Interviewer: We start with a nanobody against a bacterial DUF4911 domain-containing protein, each numbered sequentially.

The target: MLLRYFRVDRRDIGYFRFTLEAYEGLATLSTLDAQNGIVVLSIPECFAEDVAALLTALAHEMSLTEISFSDDLALPLPLKQETHNDS

The starting nanobody: EVQLQESGGGLVQAGGSLRLSCAASGSTFPIIAMGWYRQAPGKQREVVAVILSDGAIDYVDSVKGRFTISRDNAKNTVYLQMNSLKPEDTAVYYCNVILDDEDGTSEWGKGTLVTVSS

Predicted complex (target, then binder):
């Protein structure tokens, strides 16, 4: 299994998952942080090129930023609210 | 609502070992990801290891070869075997689970302190 991590707009997670389901068997999407749009794809090595082609096409339709497991996932989780005094 | 019970933290000498456990209960949805994060004093929380429901695993580079994540799906429990511990591993370790629901619900444990003395 090859793991690839992405930050997307949280509103696009459903579309991302729907798109991958249309190509059943290529990769599985898991959400690591829904609020911050962090997802991971589990990719069988034999489908790595097919998934790369799909991701290239998908990047034309939505914001899709590849991130690293250690460096970019080291950001604070979960998102904390600032102190609220009204509203 | 998912409840997370962490255990296994403590004080250990450098070079020593600890095993963390985190049991998840009360989930009405399958758990698609389980992980361990840590936060050292004055630092941001960082990822340590993640294990997915398909068995895929990843580690932060600083723990590769020393830490091993595993899960027991029958018990909804994730483990972190920590070997060759270093003072820089000192932190509060948090269990995290992600549910296979429409919202991608994430739950966090309260944390367990690991202190590695030189």

How does it sit?

Designer: The structures, and every verdict on binding, are computed rather than measured. CDR2 lies against the target's strands: binder Ala56 and Asp58 rest on Leu3, Asp58 hydrogen-bonds to Tyr5, and Asp54 to Ser42. Binder Ile32 and Ile98 meet target Ser30 and Leu32, while the framework covers loop residues from Phe69 to Pro78.

Interviewer: Take leucine 52 to glutamine with aspartate 54 to asparagine. Is the predicted hold tighter?

Designer: Seemingly not; it loosens. In CDR2, Leu52 grazes target Leu3 and Val40, and Asp54 bonds to Ser42. Polar glutamine may suit that greasy patch poorly, but the mutant has no reliable placement to inspect.

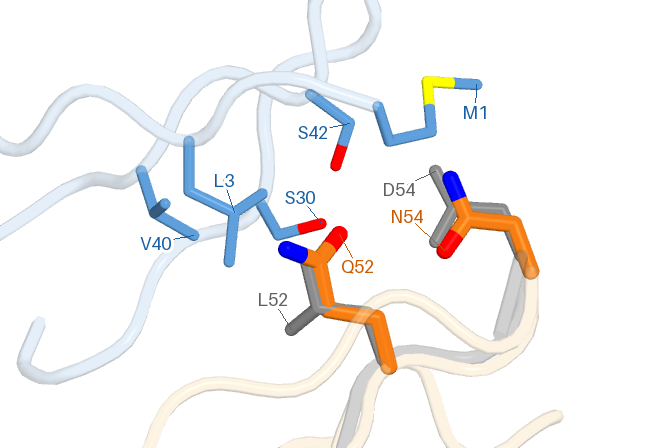
Leucine 52 to glutamine and aspartate 54 to asparagine, overlaid on the parent's pose near Leu3, Val40 and Ser42, with old side chains gray, new ones orange and target residues blue. Throughout, dashed lines are the polar contacts of just the one model drawn; a bond that most other predictions lack is treated as absent in the text.

Interviewer: Do isoleucine 32 to valine and valine 50 to tyrosine raise, lower or preserve predicted binding?

Designer: They roughly preserve it, so the parent stays. The shorter valine in CDR1 only brushes target Ser30 and Thr31, while Tyr50 in CDR2 leans on Phe69 as valine does.

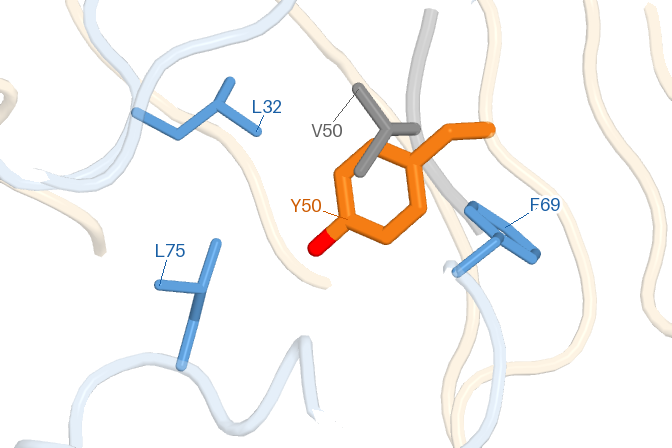
Valine 50 to tyrosine, with target Leu32, Phe69 and Leu75.

Interviewer: Is leucine 52 to glutamine with glutamate 102 to aspartate a downgrade?

Designer: Yes, a predicted downgrade, with no trustworthy pose. The parent's Glu102, in CDR3, hardly reaches target Arg17. Glutamine is common to both losing mutants, which casts suspicion on it.

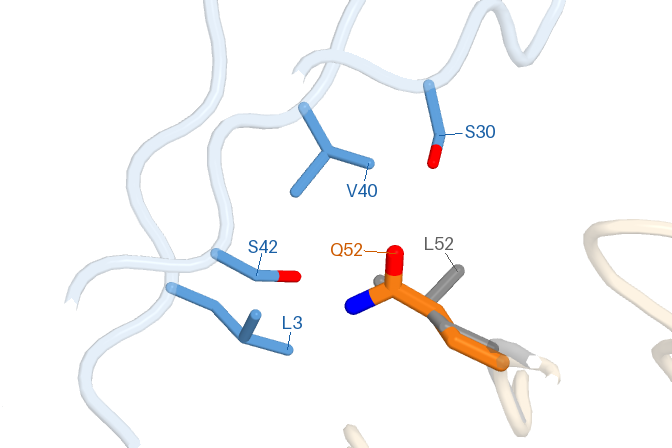
Leucine 52 to glutamine, overlaid on the parent's pose near target Leu3 and Val40.

Interviewer: My budget covers only predicted gains. Does tyrosine 59 to leucine with isoleucine 98 to valine qualify?

Designer: It qualifies; modelled binding rises, and this becomes the parent. Position 59 in CDR2 still skims target Phe69, Val98 in CDR3 keeps Leu32, and binder Ile32 gains Thr31. Smaller side chains may allow closer seating, though neither earns the credit alone.

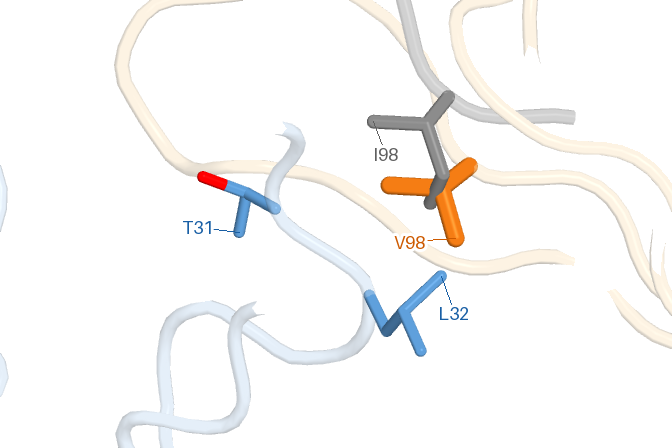
Isoleucine 98 to valine, with target Thr31 and Leu32.

Interviewer: Should aspartate 58 to asparagine with valine 98 to isoleucine grip harder?

Designer: Seemingly not; the predicted grip weakens, and the pose is uncertain. The parent's Asp58 lies against target Leu3 and Phe69 and bonds to Tyr5, whose hydroxyl may prefer a charged acceptor. Restoring Ile98 could contribute too.

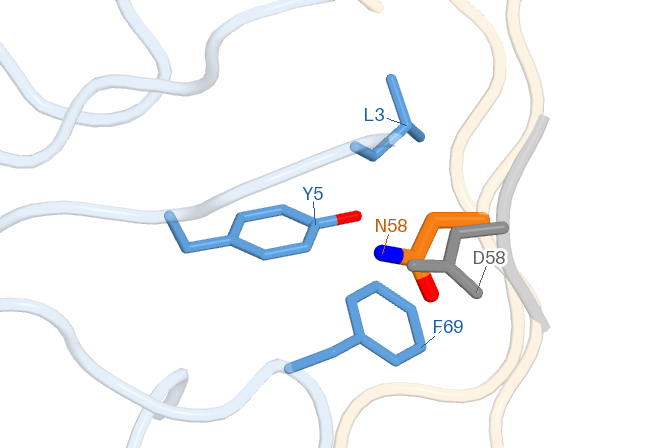
Aspartate 58 to asparagine, overlaid on the parent's pose near target Leu3, Tyr5 and Phe69.

Interviewer: Which way do leucine 52 to phenylalanine and glutamate 102 to aspartate move binding?

Designer: Up, by prediction, and both carry forward. Leucine rests on target Ser30 and Val40; the ring covers Leu3, Tyr5 and Val40, a plausible hydrophobic fit. Asp102 comes just within reach of Thr31 and Ala34, and binder Asp103 gains a backbone hydrogen bond with Ala34, although binder Ile32 loses Thr31.

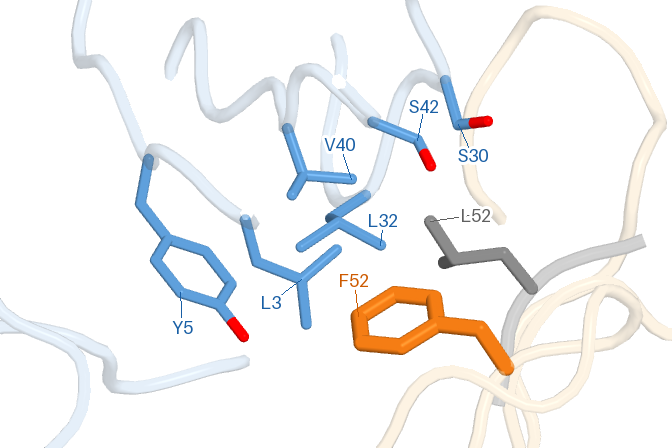
Leucine 52 to phenylalanine, with target Leu3, Tyr5 and Val40.

Interviewer: Is aspartate 58 to asparagine with glycine 104 to alanine a step down?

Designer: Yes, a large predicted one. Asn58 retains the bond to target Tyr5, and Ala104 in CDR3 presses on Thr31 and Leu32, which glycine only grazes. Those contacts don't explain the drop.

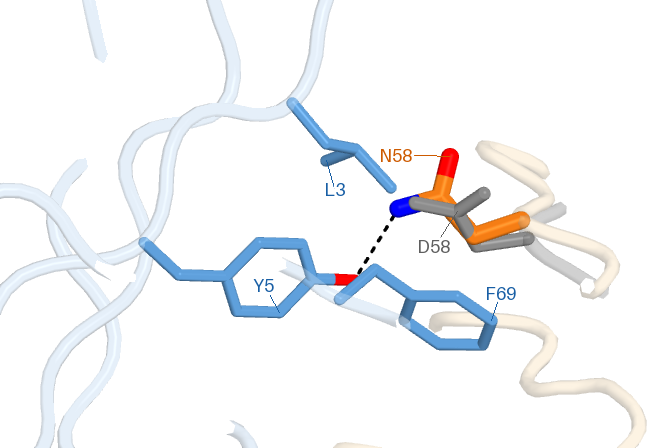
Aspartate 58 to asparagine, with target Leu3, Tyr5 and Phe69.

Interviewer: Does leucine 59 to glutamine with glycine 104 to alanine earn a place in my budget?

Designer: It doesn't; computed binding falls. Gln59 still skims target Phe69, and Ala104 meets Thr31. But framework residues Arg45 and Trp108 lose hydrogen bonds to the backbone of target Leu75 and Pro76. Perhaps the added methyl shifts the nanobody.

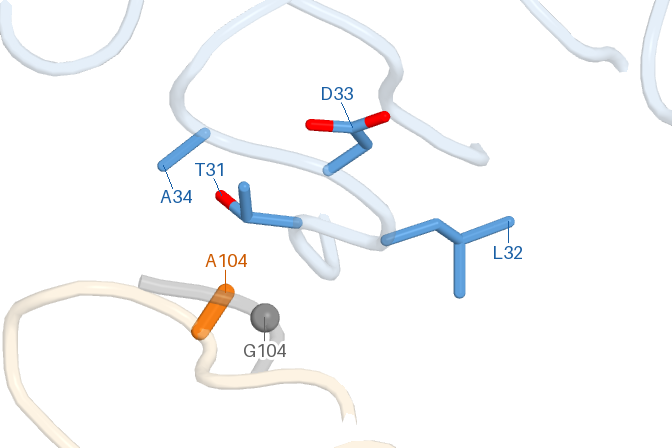
Glycine 104 to alanine, with target Thr31 through Ala34.

Interviewer: Would alanine 56 to glycine with serine 106 to alanine hold more tightly?

Designer: Seemingly not; the modelled hold slackens. Without its methyl, position 56 scarcely reaches target Leu3, and Ala106 in CDR3 loses serine's light contacts. Binder Tyr37 and Trp108 release Leu75, and the Pro76 bond goes, apparently outweighing new framework contacts with Ser70 and Leu79.

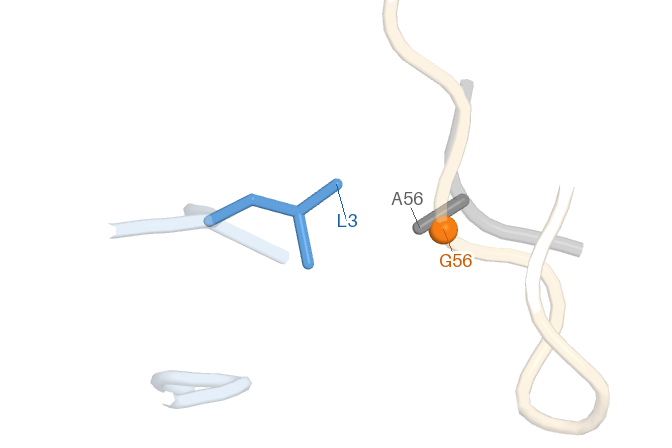
Alanine 56 to glycine, with target Leu3.

Interviewer: What do valine 50 to isoleucine and leucine 59 to methionine do to binding?

Designer: They lower it in the prediction. Both positions meet target Phe69 much as before, yet binder Trp108 loses its packing and bond with Pro76. The local contacts don't show why.

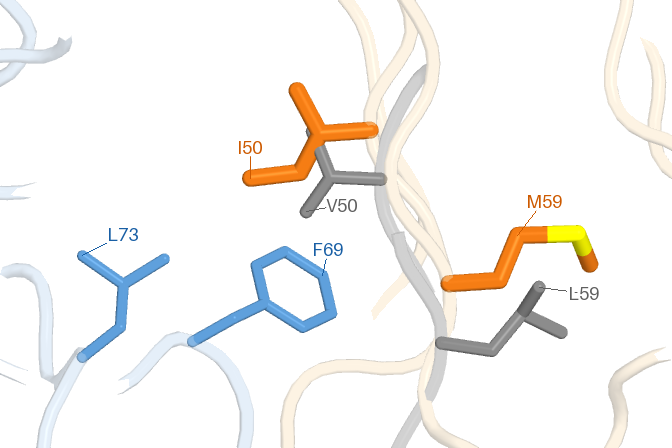
Valine 50 to isoleucine and leucine 59 to methionine, with target Phe69 and Leu73.

Interviewer: Should I count alanine 33 to methionine with aspartate 103 to glutamate as a downgrade?

Designer: No, a predicted upgrade and the new parent. Glu103 keeps the backbone bond with target Ala34 and adds a salt bridge to Arg10, probably thanks to its longer reach. Met33 in CDR1 brushes Leu32 and Leu75, where alanine has no lasting contact. Binder Arg45 gives up its Leu75 bond.

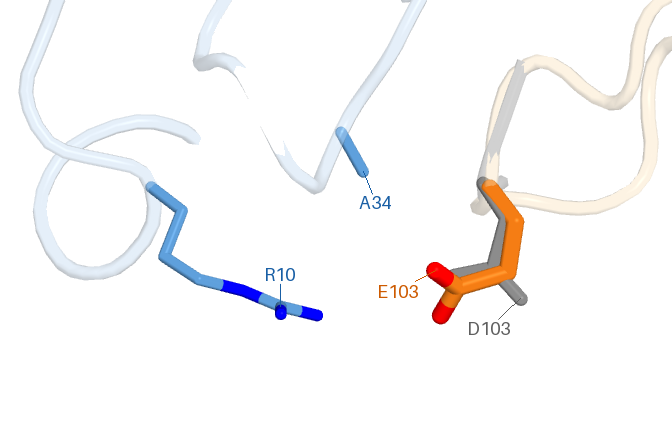
Aspartate 103 to glutamate, with target Arg10 and Ala34.

Interviewer: Is methionine 33 to tryptophan with phenylalanine 52 to tyrosine worth funding?

Designer: No; predicted binding drops sharply. Trp33 packs against target Tyr5 and Leu32, and Tyr52 adds a hydrogen bond to Ser30, while binder Val60 loses Ser70. Enlarging both may crowd the strands, despite the extra contacts.

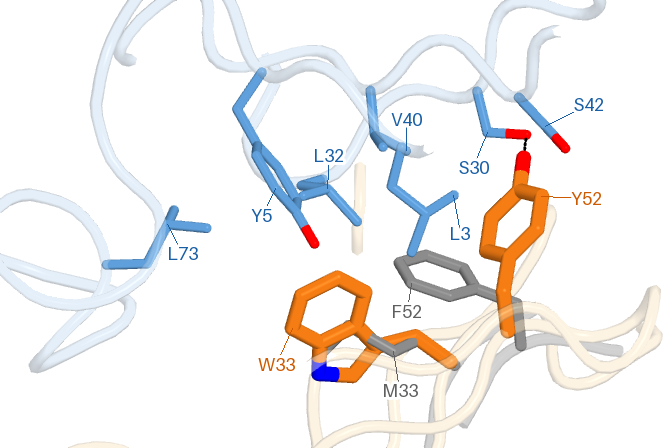
Methionine 33 to tryptophan and phenylalanine 52 to tyrosine, with target Tyr5, Ser30 and Leu32.

Interviewer: Does phenylalanine 52 to leucine with aspartate 58 to proline tighten the grip?

Designer: Seemingly not; it is predicted to be far looser, with no dependable pose. Leucine removes the ring from target Leu3 and Val40. Proline cannot offer aspartate's side-chain bond to Tyr5 and may distort the binder's backbone.

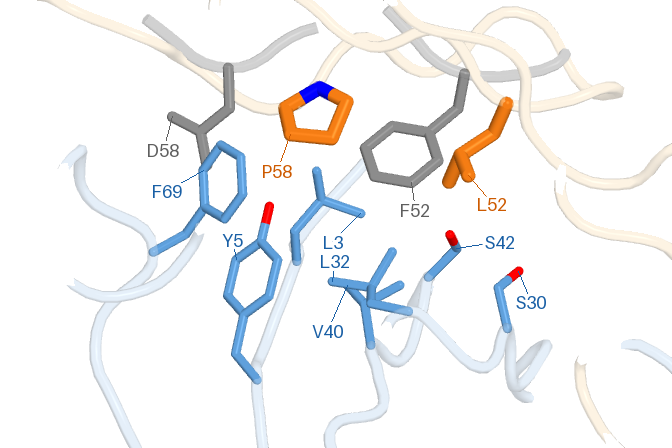
Phenylalanine 52 to leucine and aspartate 58 to proline, with target Leu3, Tyr5 and Val40.

Interviewer: Do phenylalanine 52 to isoleucine and glycine 104 to glutamate raise, lower or preserve binding?

Designer: They lower it greatly in the model. Ile52 keeps target Leu3 but loses Val40. Glu104 pushes against Thr31, Leu32 and the like-charged Asp33, and neighbouring Glu103 loses both Arg10 and Ala34, suggesting a displaced CDR3.

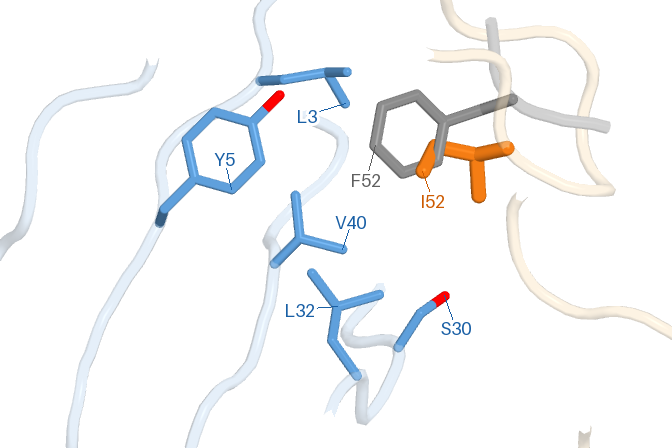
Phenylalanine 52 to isoleucine, with target Leu3 and Val40.

Interviewer: Is phenylalanine 52 to leucine with glutamate 107 to histidine a step backward?

Designer: No, a predicted step forward, and both are kept. Leu52 holds target Leu3 without Val40, and binder Met33 settles onto Leu32. Position 107 in CDR3 has no lasting contact either way, so the gain is only partly explained. Leucine's acceptability here points to proline in the earlier pairing.

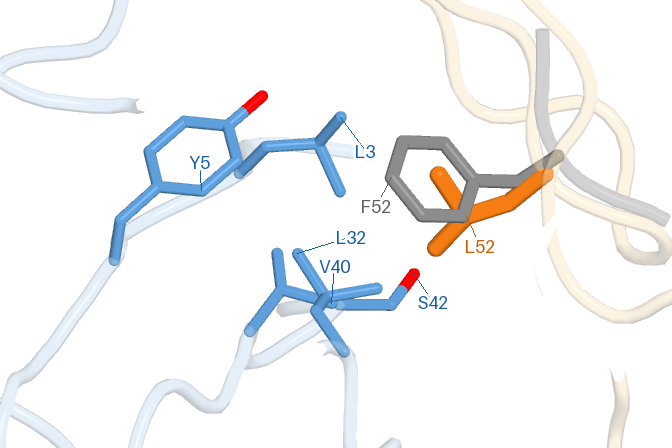
Phenylalanine 52 to leucine, with target Leu3 and Val40.

Interviewer: Does aspartate 58 to tyrosine with serine 106 to tyrosine make the cut?

Designer: It doesn't; expected binding plunges, and no convincing pose emerges. Large rings may not fit where Asp58 bonds to target Tyr5 and Ser106 skims Leu75 and Pro76.

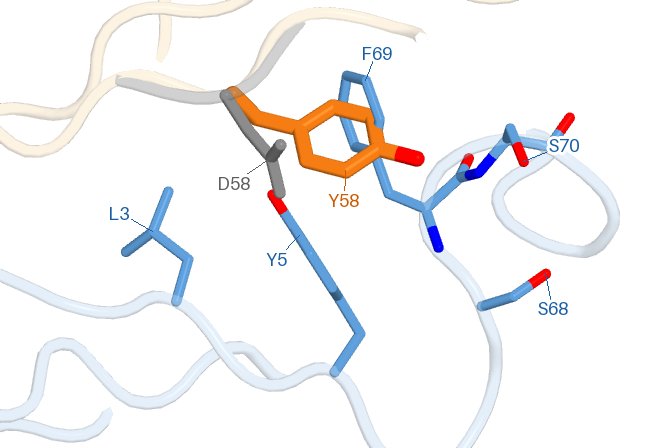
Aspartate 58 to tyrosine, overlaid on the parent's pose near target Tyr5 and Phe69.

Interviewer: Would leucine 59 to isoleucine with glycine 104 to lysine hold on better?

Designer: Seemingly not; the predicted grip eases. Ile59 still grazes target Phe69, Lys104 presses on Thr31 and Ala34, and binder Val60 loses Ser70. Small, acidic and basic replacements for Gly104 all appear in losing mutants, suggesting the loop needs glycine's compactness or flexibility.

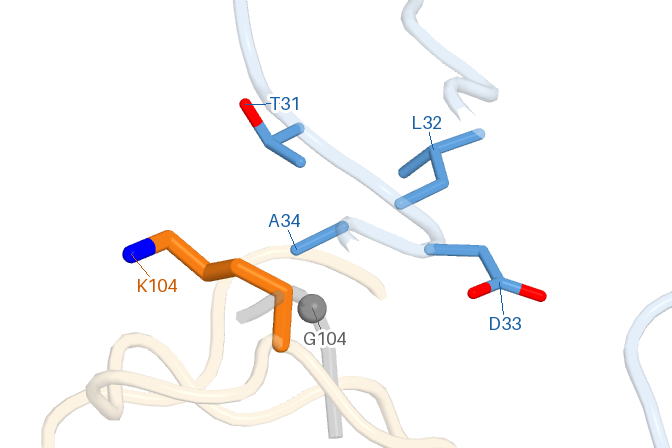
Glycine 104 to lysine, with target Thr31 through Ala34.

Interviewer: Which design is best overall?

Designer: The parent carrying Met33, Leu59, Val98, Asp102, Glu103 and His107, with Leu52 restored. It is predicted to bind far better than the start, with a confidently modelled interface.

Its sequence: EVQLQESGGGLVQAGGSLRLSCAASGSTFPIIMMGWYRQAPGKQREVVAVILSDGAIDLVDSVKGRFTISRDNAKNTVYLQMNSLKPEDTAVYYCNVVLDDDEGTSHWGKGTLVTVSS

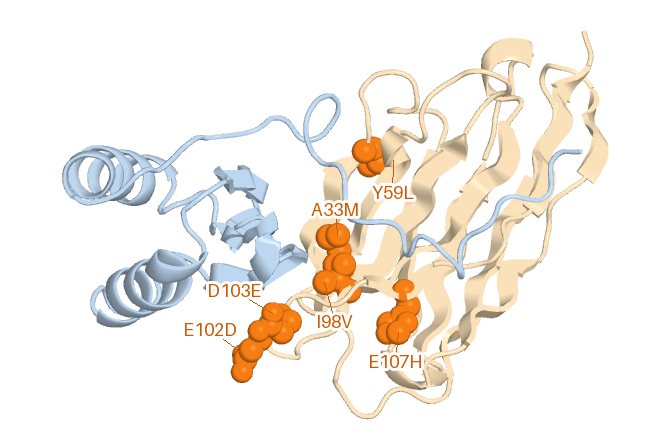
The final complex, target pale blue and binder pale orange, with side chains that differ from the start as orange spheres.

Interviewer: What does this target want from a binder?

Designer: The predictions favor moderate hydrophobic side chains on its strands: leucine or phenylalanine at 52 and alanine at 56 against target Leu3, and Met33 and Val98 against Leu32. Binder Val47, Val50 and Val60 cover Phe69, while Tyr37, Arg45 and Trp108 hold the loop from Leu75 to Pro78. The polar anchors are binder Asp54 to Ser42, Asp58 to Tyr5, Glu103 to Arg10 and Ala34, and Trp108 to the Pro76 backbone.

Since mutations come in pairs, individual blame is uncertain. Still, the predictions argue against replacing Asp58 or Gly104, putting glutamine at 52, or combining Trp33 with Tyr52.